Biochemist: The target is a DUF5625 family protein from an unclassified Methylobacterium: MKRRTLPIYIVLLGALACANAPTNAAEFDSKEVPFQAGIKSSQAEFILDVWNKARHSFYINLYFNAGSRDDPDRNKDRDRVRKIAGHGGYNIITKRRIDNGLTIPVRLTIVRLNGKDDELILDKVYDDPIGDGFTERYYAKLIVRYSLEPGIYKARIEALKDLPSLQTVPVQFDVHVAYDRS

The starting minibinder is: SKIVTFKKLDRFLKVVEKEHPELYEMLVGIFRVNGGKGYVSEDAVLFAMDDVNAPKELYKIFQQILKQSD

Folding the sequences together gives this model.
């Protein structure tokens, strides 16, 4: 079903930030599923409905404990996860992390679903996803930014290595439309 | 945690770009990760400042920007 459902995000968010929403970024393409990134051969997948051609950023998101900013236990866990994710410093000239933390190799597979003959879009090993931002709940490692045409896709991720230090970190496999700040 | 609009975060980024280049690049990363939502948590910005031991003046400027209209 290809329906443009324009007002969905307005009521929930108080609508102010979405009054001049750019080309449908908030309406599609945000998926996040649990993923055991430190257990070799573990897999996770989701279905992605792309409404408009767009670059999509695929991430693994490394979560730290929820809680108040002043909680010492939250801050200790956040610092641990930050080191794993590689957010310990930044080279302004190269625009890369000085320390990319733990190398977390993954395989990413994207198939366009057609009902009869599914089309392989991408099947690639990413040896070393790079640190690329964070929120109040997680530090993100970028796998790839990849352009998708409109369609329905299955995206699958596979962990390629046992990583004991990562096995105690909640991880999610995530996608959303890439956002470019000018 | 309270919400920061991308317009307010962009205003803060303009200050930080001149004053603290490392913090600037971290905050740009917050934009990239939160792009589909249209907003970011105040705590994410505060964590970035904590992580680089930002000067107290930048915390004050951020709080002032939060009080502004969009």
């Amino acid at each position: 079903m290809k329906r443009r459902t324009l007002p969905i995000y307005i009521v929930l968010l108080g609508a102010l930030a979405c009054a001049n929403a750019p080309t449908n970024a908030a309406e599609f393409d945000s998926k996040e599923v649990p993923f055991q990134a430190g257990i070799k051969s573990s897999q996770a997948e989701f279905i992605l409905d792309v409404w408009n051609k767009a670059r999509h950023s695929f991430y693994i998101n490394l979560y730290f404990n929820a809680g108040s900013r002043d909680d010492p236990d939250r801050n200790k866990d956040r610092d641990r996860v930050r080191k794993i994710a590689g957010h310990g410093g930044y080279n302004i000239i190269t625009k890369r992390r000085i320390d990319n933390g733990l190398t977390i190799p993954v395989r990413l597979t994207i198939v366009r679903l057609n009902g009869k003959d599914d089309e392989l879009i991408l099947d690639k090993v990413y040896d070393d996803p790079i640190g690329d931002g964070f929120t109040e709940r997680y530090y993100a490692k970028l796998i790839v930014r990849y352009s998708l045409e409109p369609g329905i896709y299955k995206a699958r991720i596979e962990a390629l290595k046992d990583l004991p230090s990562l096995q105690t970190v909640p991880v999610q496999f995530d996608v959303h439309v890439a956002y470019d700040r000018s | 945690s309270k919400i920061v609009t991308f317009k307010k975060l962009d205003r803060f980024l303009k200050v930080v770009e001149k004053e603290h280049p490392e913090l600037y690049e971290m905050l740009v990363g917050i934009f990239r990760v939160n792009g589909g939502k249209g907003y970011v948590s105040e705590d994410a910005v505060l964590f970035a400042m904590d992580d680089v031991n930002a000067p107290k003046e930048l915390y004050k400027i951020f709080q002032q920007i939060l009080k502004q209209s969009d």

Where do they meet?

Structural biologist: Binder helix 2 lies against target strand residues D132, G133 and F134. Helix 3 faces the target's R69, R74, R78 and R82, while helix 1 reaches its Y179 and R181. Structures and binding changes alike come from a model's predictions for each variant, not from measurement.

Biochemist: With the start as our reference, is the target predicted to be bound less tightly after E22D and A48R?

Structural biologist: Yes, far less, with no reliable pose. Binder E22 only grazes target I92, while A48 rests on target F134. Arginine may crowd that spot, but the two swaps can't be separated.

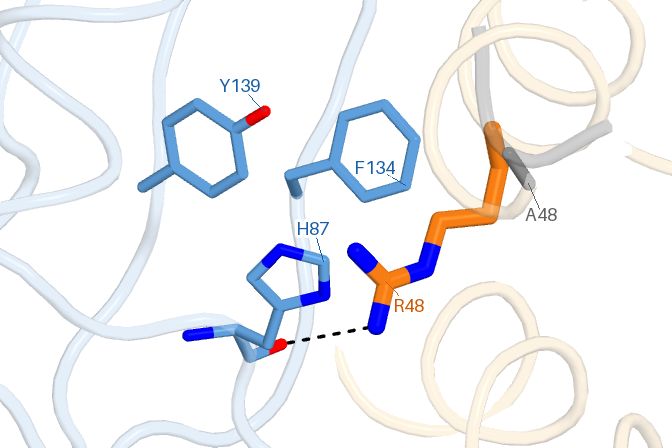
A48R near target H87, F134 and Y139, with the old side chain gray, the new orange and target residues blue. In every panel, a dashed line is a polar contact in that particular model; the text follows the consensus of the predictions, so the two can differ.

Biochemist: Would you expect S69P to help this binder engage the target?

Structural biologist: No, it should hinder engagement. Neither residue at this binder loop position makes steady target contact, so the cause is unclear, though binder M26 and I30 lose target F134, and S41 loses target E136.

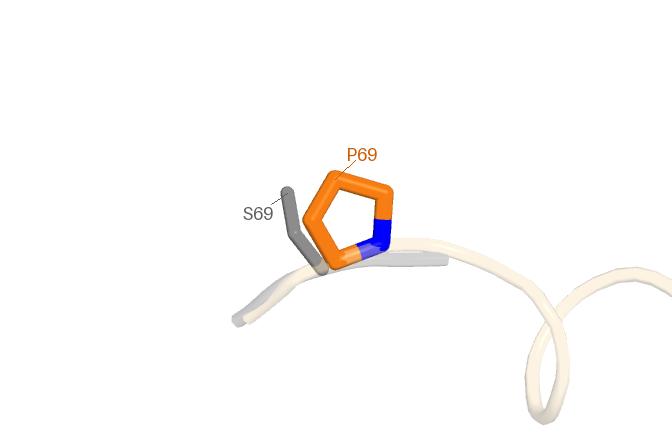
S69P, with the old binder overlaid on the new pose.

Biochemist: Can you tell me whether V33E improves or worsens predicted binding?

Structural biologist: Worsens it greatly, leaving the pose uncertain. Binder V33, in helix 2, nestles among target Y59, G133, Y138 and A140. Burying a charge in that largely nonpolar pocket is probably costly.

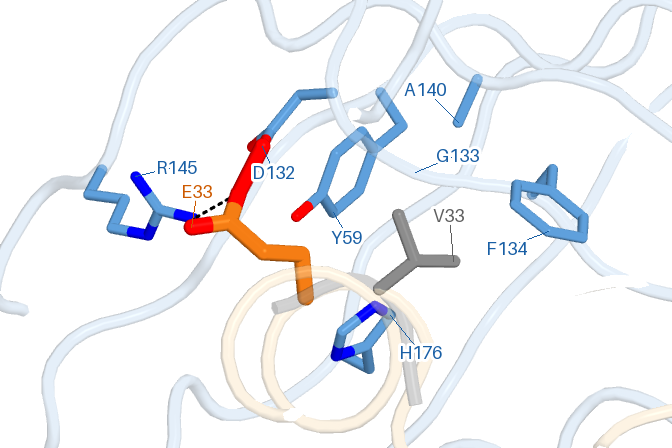
V33E among target Y59, G133, F134 and A140.

Biochemist: Does the modelled grip loosen with R32H and L46D?

Structural biologist: Yes, drastically, and no dependable pose emerges. Binder R32 forms a salt bridge with target D132, and L46, in helix 3, leans on target R69. Either swap could be responsible.

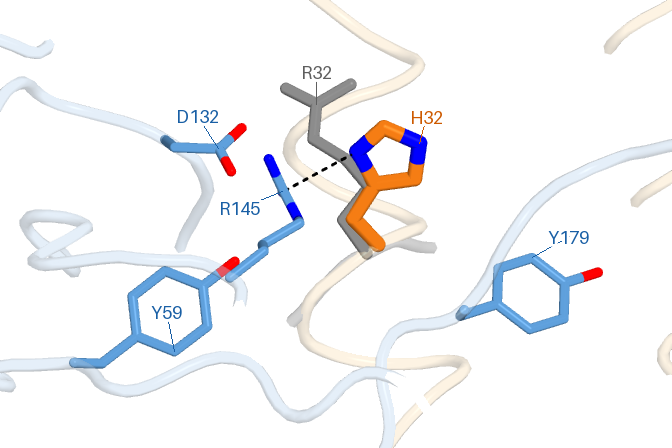
R32H near target D132 and R145.

Biochemist: Should L13K with F47D help engagement?

Structural biologist: Yes, it should, and this becomes the reference. In helix 1, L13 packs against target R181, whereas K13 just brushes target S182. In helix 3, F47 lies against target F64, R69, R74, R78 and E136, whereas D47 forms salt bridges with all three arginines. That charge match looks favorable, but this trial can't apportion the credit.

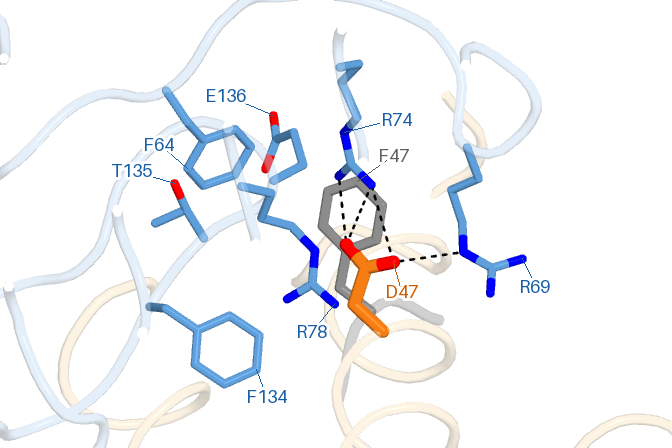
F47D among target R69, R74 and R78.

Biochemist: Does R32E improve or worsen computed binding?

Structural biologist: Worsens it. Binder R32 pairs with target D132 and hydrogen-bonds to its backbone, despite the like charge of target R145 nearby. E32 pairs with R145 instead but faces D132's negative charge. D132 seems the more valuable partner.

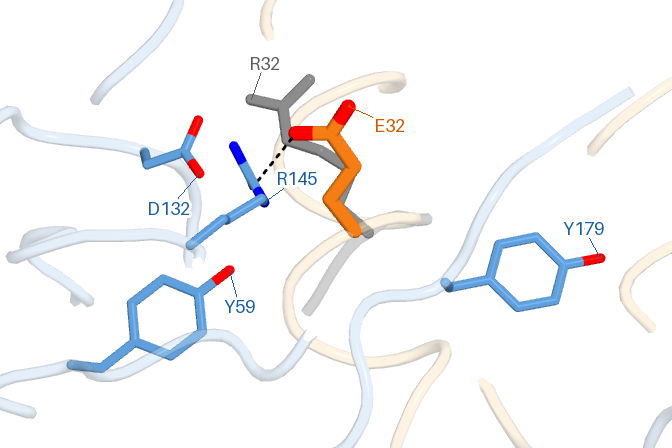
R32E near target D132 and R145.

Biochemist: Will V33W weaken the predicted hold?

Structural biologist: Yes, severely, with no trustworthy pose. Valine fits against target G133, Y138 and A140, where tryptophan is probably too large. Taken with V33E, this suggests a pocket suited to something compact and nonpolar.

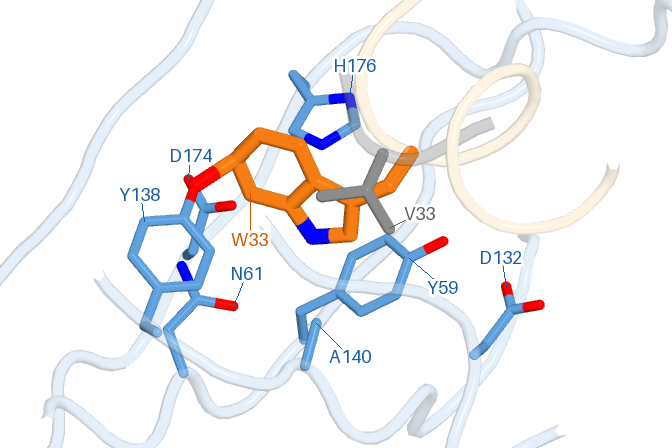
V33W among target Y59, Y138, A140 and H176.

Biochemist: Would you expect D51E to help?

Structural biologist: No, predicted engagement seems unaffected. Either acid at this helix 3 position bridges target R78 and R82, whose flexible side chains can presumably accommodate the extra length. The reference keeps D51.

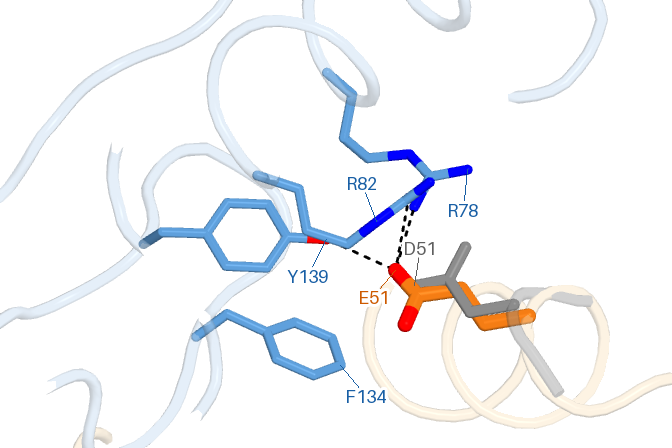
D51E near target R78 and R82.

Biochemist: Is V52A better or worse for modelled binding?

Structural biologist: Better, so it joins the reference. Neither residue at this helix 3 position touches the target steadily. Binder A48 regains contact with target F134, perhaps as the helix settles, but the contacts offer no firm explanation.

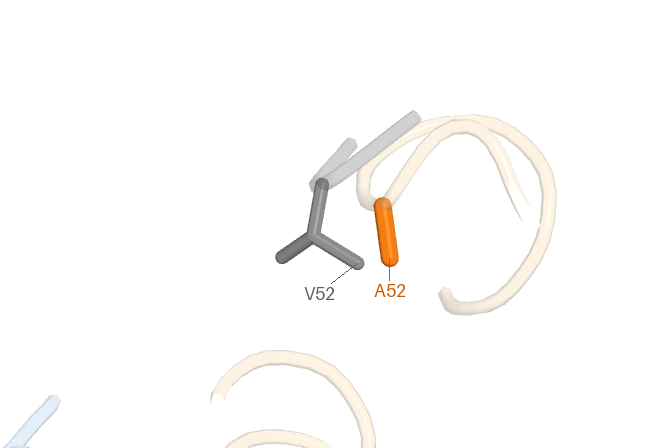
V52A, with no target residue close enough to draw.

Biochemist: Is the target expected to be held less tightly after F31K?

Structural biologist: No, more tightly, and the reference takes this swap too. Both side chains, in helix 2, lie against target Y179, and lysine's long hydrocarbon stem may suffice for that. Binder V33 picks up target Y59 and F134 while leaving Y138, and A48 loses F134. The gain may come from that reseating.

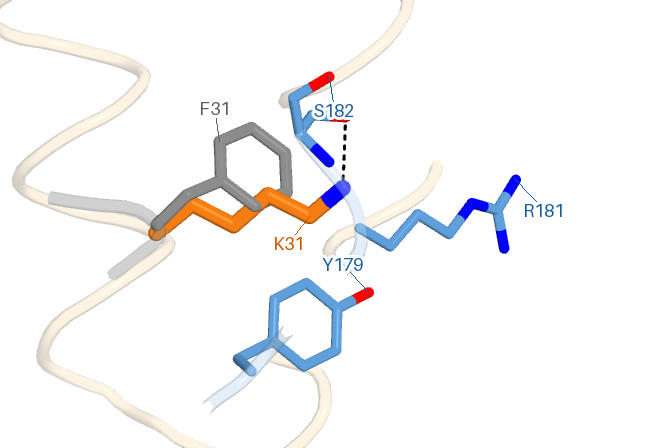
F31K near target Y179, R181 and S182.

Biochemist: Should D47Q aid engagement?

Structural biologist: No, it should hinder it. Binder D47 now bridges target R69 and R74. Glutamine hydrogen-bonds to R74 and touches target R78 and F134, but forms no salt bridges. This lone swap suggests that the negative charge matters.

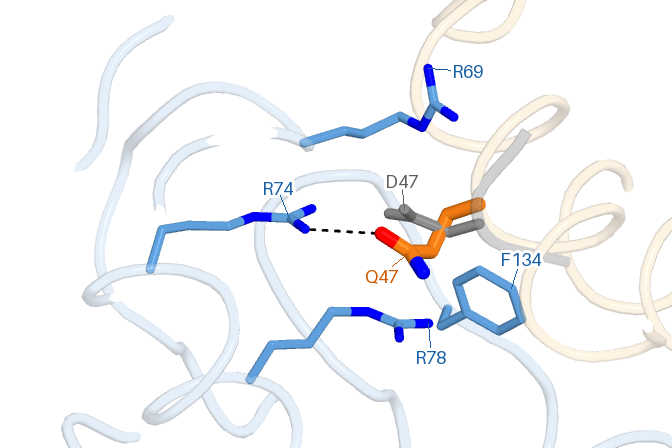
D47Q among target R69, R74, R78 and F134.

Biochemist: Which way does G29S move predicted binding?

Structural biologist: Sharply down. Binder G29, in helix 2, skims target D132, G133 and F134. With serine, binder M26 loses F134, and R32 loses its packing and backbone hydrogen bond with D132. Even a small side chain may push the helix off the strand.

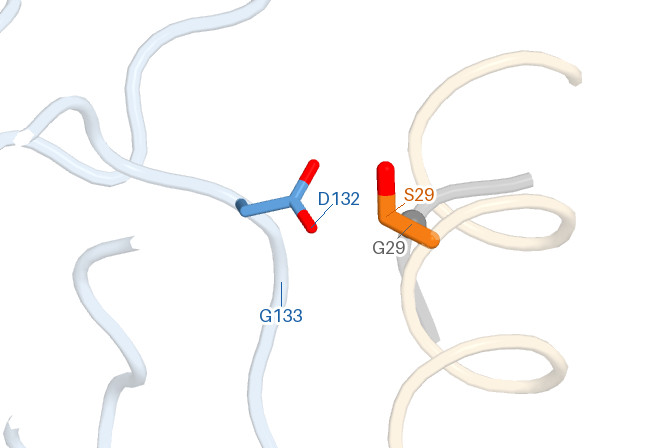
G29S beside target D132 and G133.

Biochemist: Does D47F loosen the computed grip?

Structural biologist: Yes, greatly, and the pose becomes uncertain. Restoring phenylalanine removes the charge that pairs with target R69 and R74, again favoring an acid. The starting design does dock with F47, so the damage may also depend on the other swaps now present.

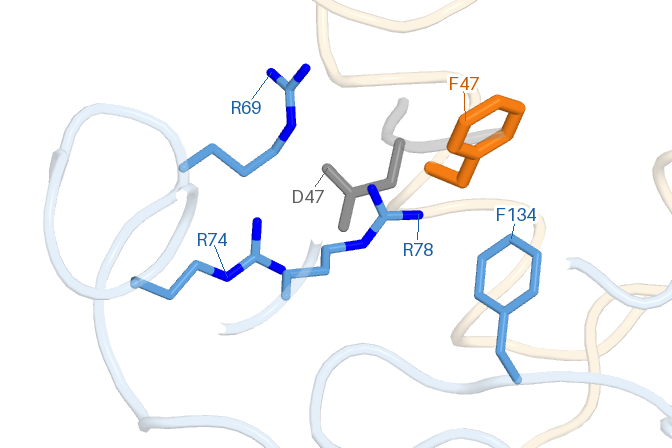
D47F overlaid on the earlier design's pose, near target R69, R74 and R78.

Biochemist: Would you expect L46A to help the binder engage?

Structural biologist: No, it should hinder engagement. Alanine still touches target R69, but the pose shifts. Binder G29 and K31 gain backbone hydrogen bonds with target F134, while F6 and K31 lose target Y179, and M26 loses F134. Leucine's bulk may help set the binder's orientation.

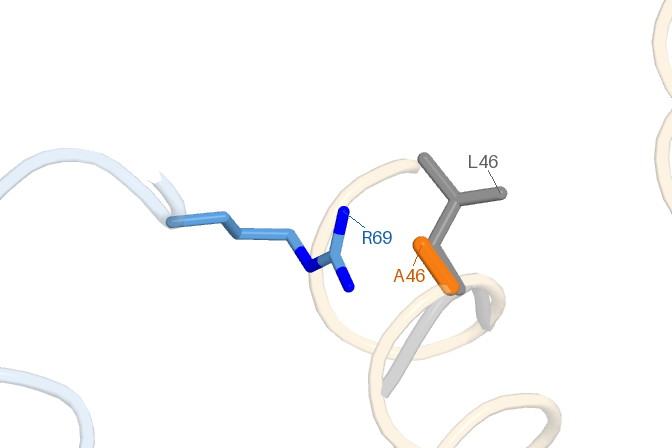
L46A beside target R69.

Biochemist: Does A44K improve or worsen predicted binding?

Structural biologist: Worsens it greatly, with no convincing pose. Binder A44, in helix 3, sits against target T135. Lysine probably lacks room there, and brings positive charge toward an arginine-rich surface.

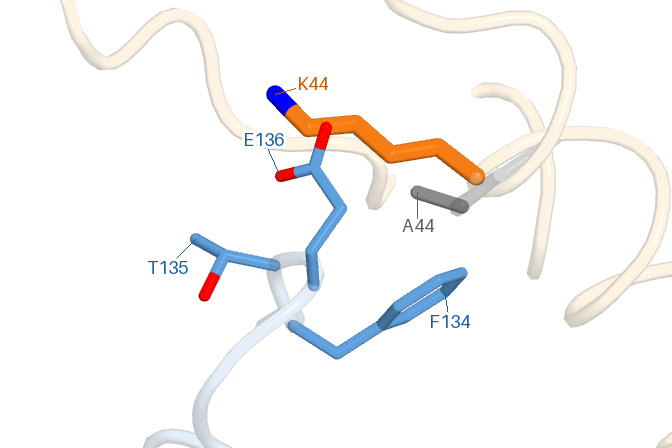
A44K near target F134, T135 and E136.

Biochemist: Which design comes out best overall?

Structural biologist: The one carrying L13K, F31K, F47D and V52A, predicted to bind far better than the start, with a confidently modelled interface: SKIVTFKKLDRFKKVVEKEHPELYEMLVGIKRVNGGKGYVSEDAVLDAMDDANAPKELYKIFQQILKQSD

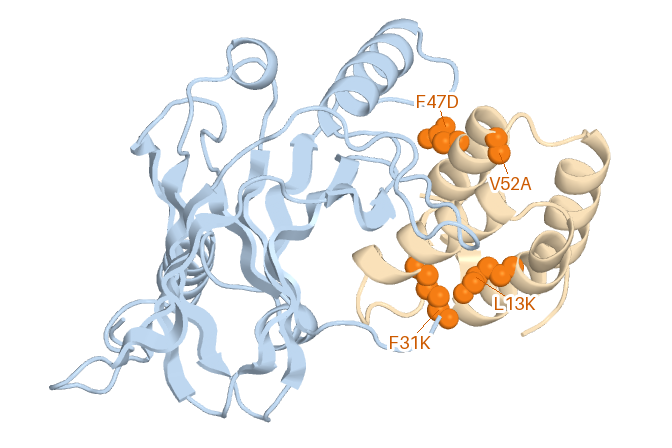
The final complex, target pale blue and binder pale orange, with side chains that differ from the start as orange spheres.

Biochemist: So what does this target want from a binder?

Structural biologist: The predictions favor acids on helix 3 facing the target's arginines: D47 for R69 and R74, and either acid at 51 for R78 and R82. Binder D50 also pairs with R69, though it is never varied. Leucine is preferred to alanine at 46, and alanine to valine at 52.

On helix 2, they favor glycine at 29, arginine at 32 for target D132, and compact, nonpolar valine at 33. Binder M26 and I30 cover target F134, while F6 and K31 rest on target Y179, with lysine preferred to phenylalanine at 31.

They argue against added bulk at binder positions 29, 33 and 44, acids at 32 or 33, losing the charge at 47, and proline at 69. Arginine at 48 is suspect too, though it appears only alongside another swap.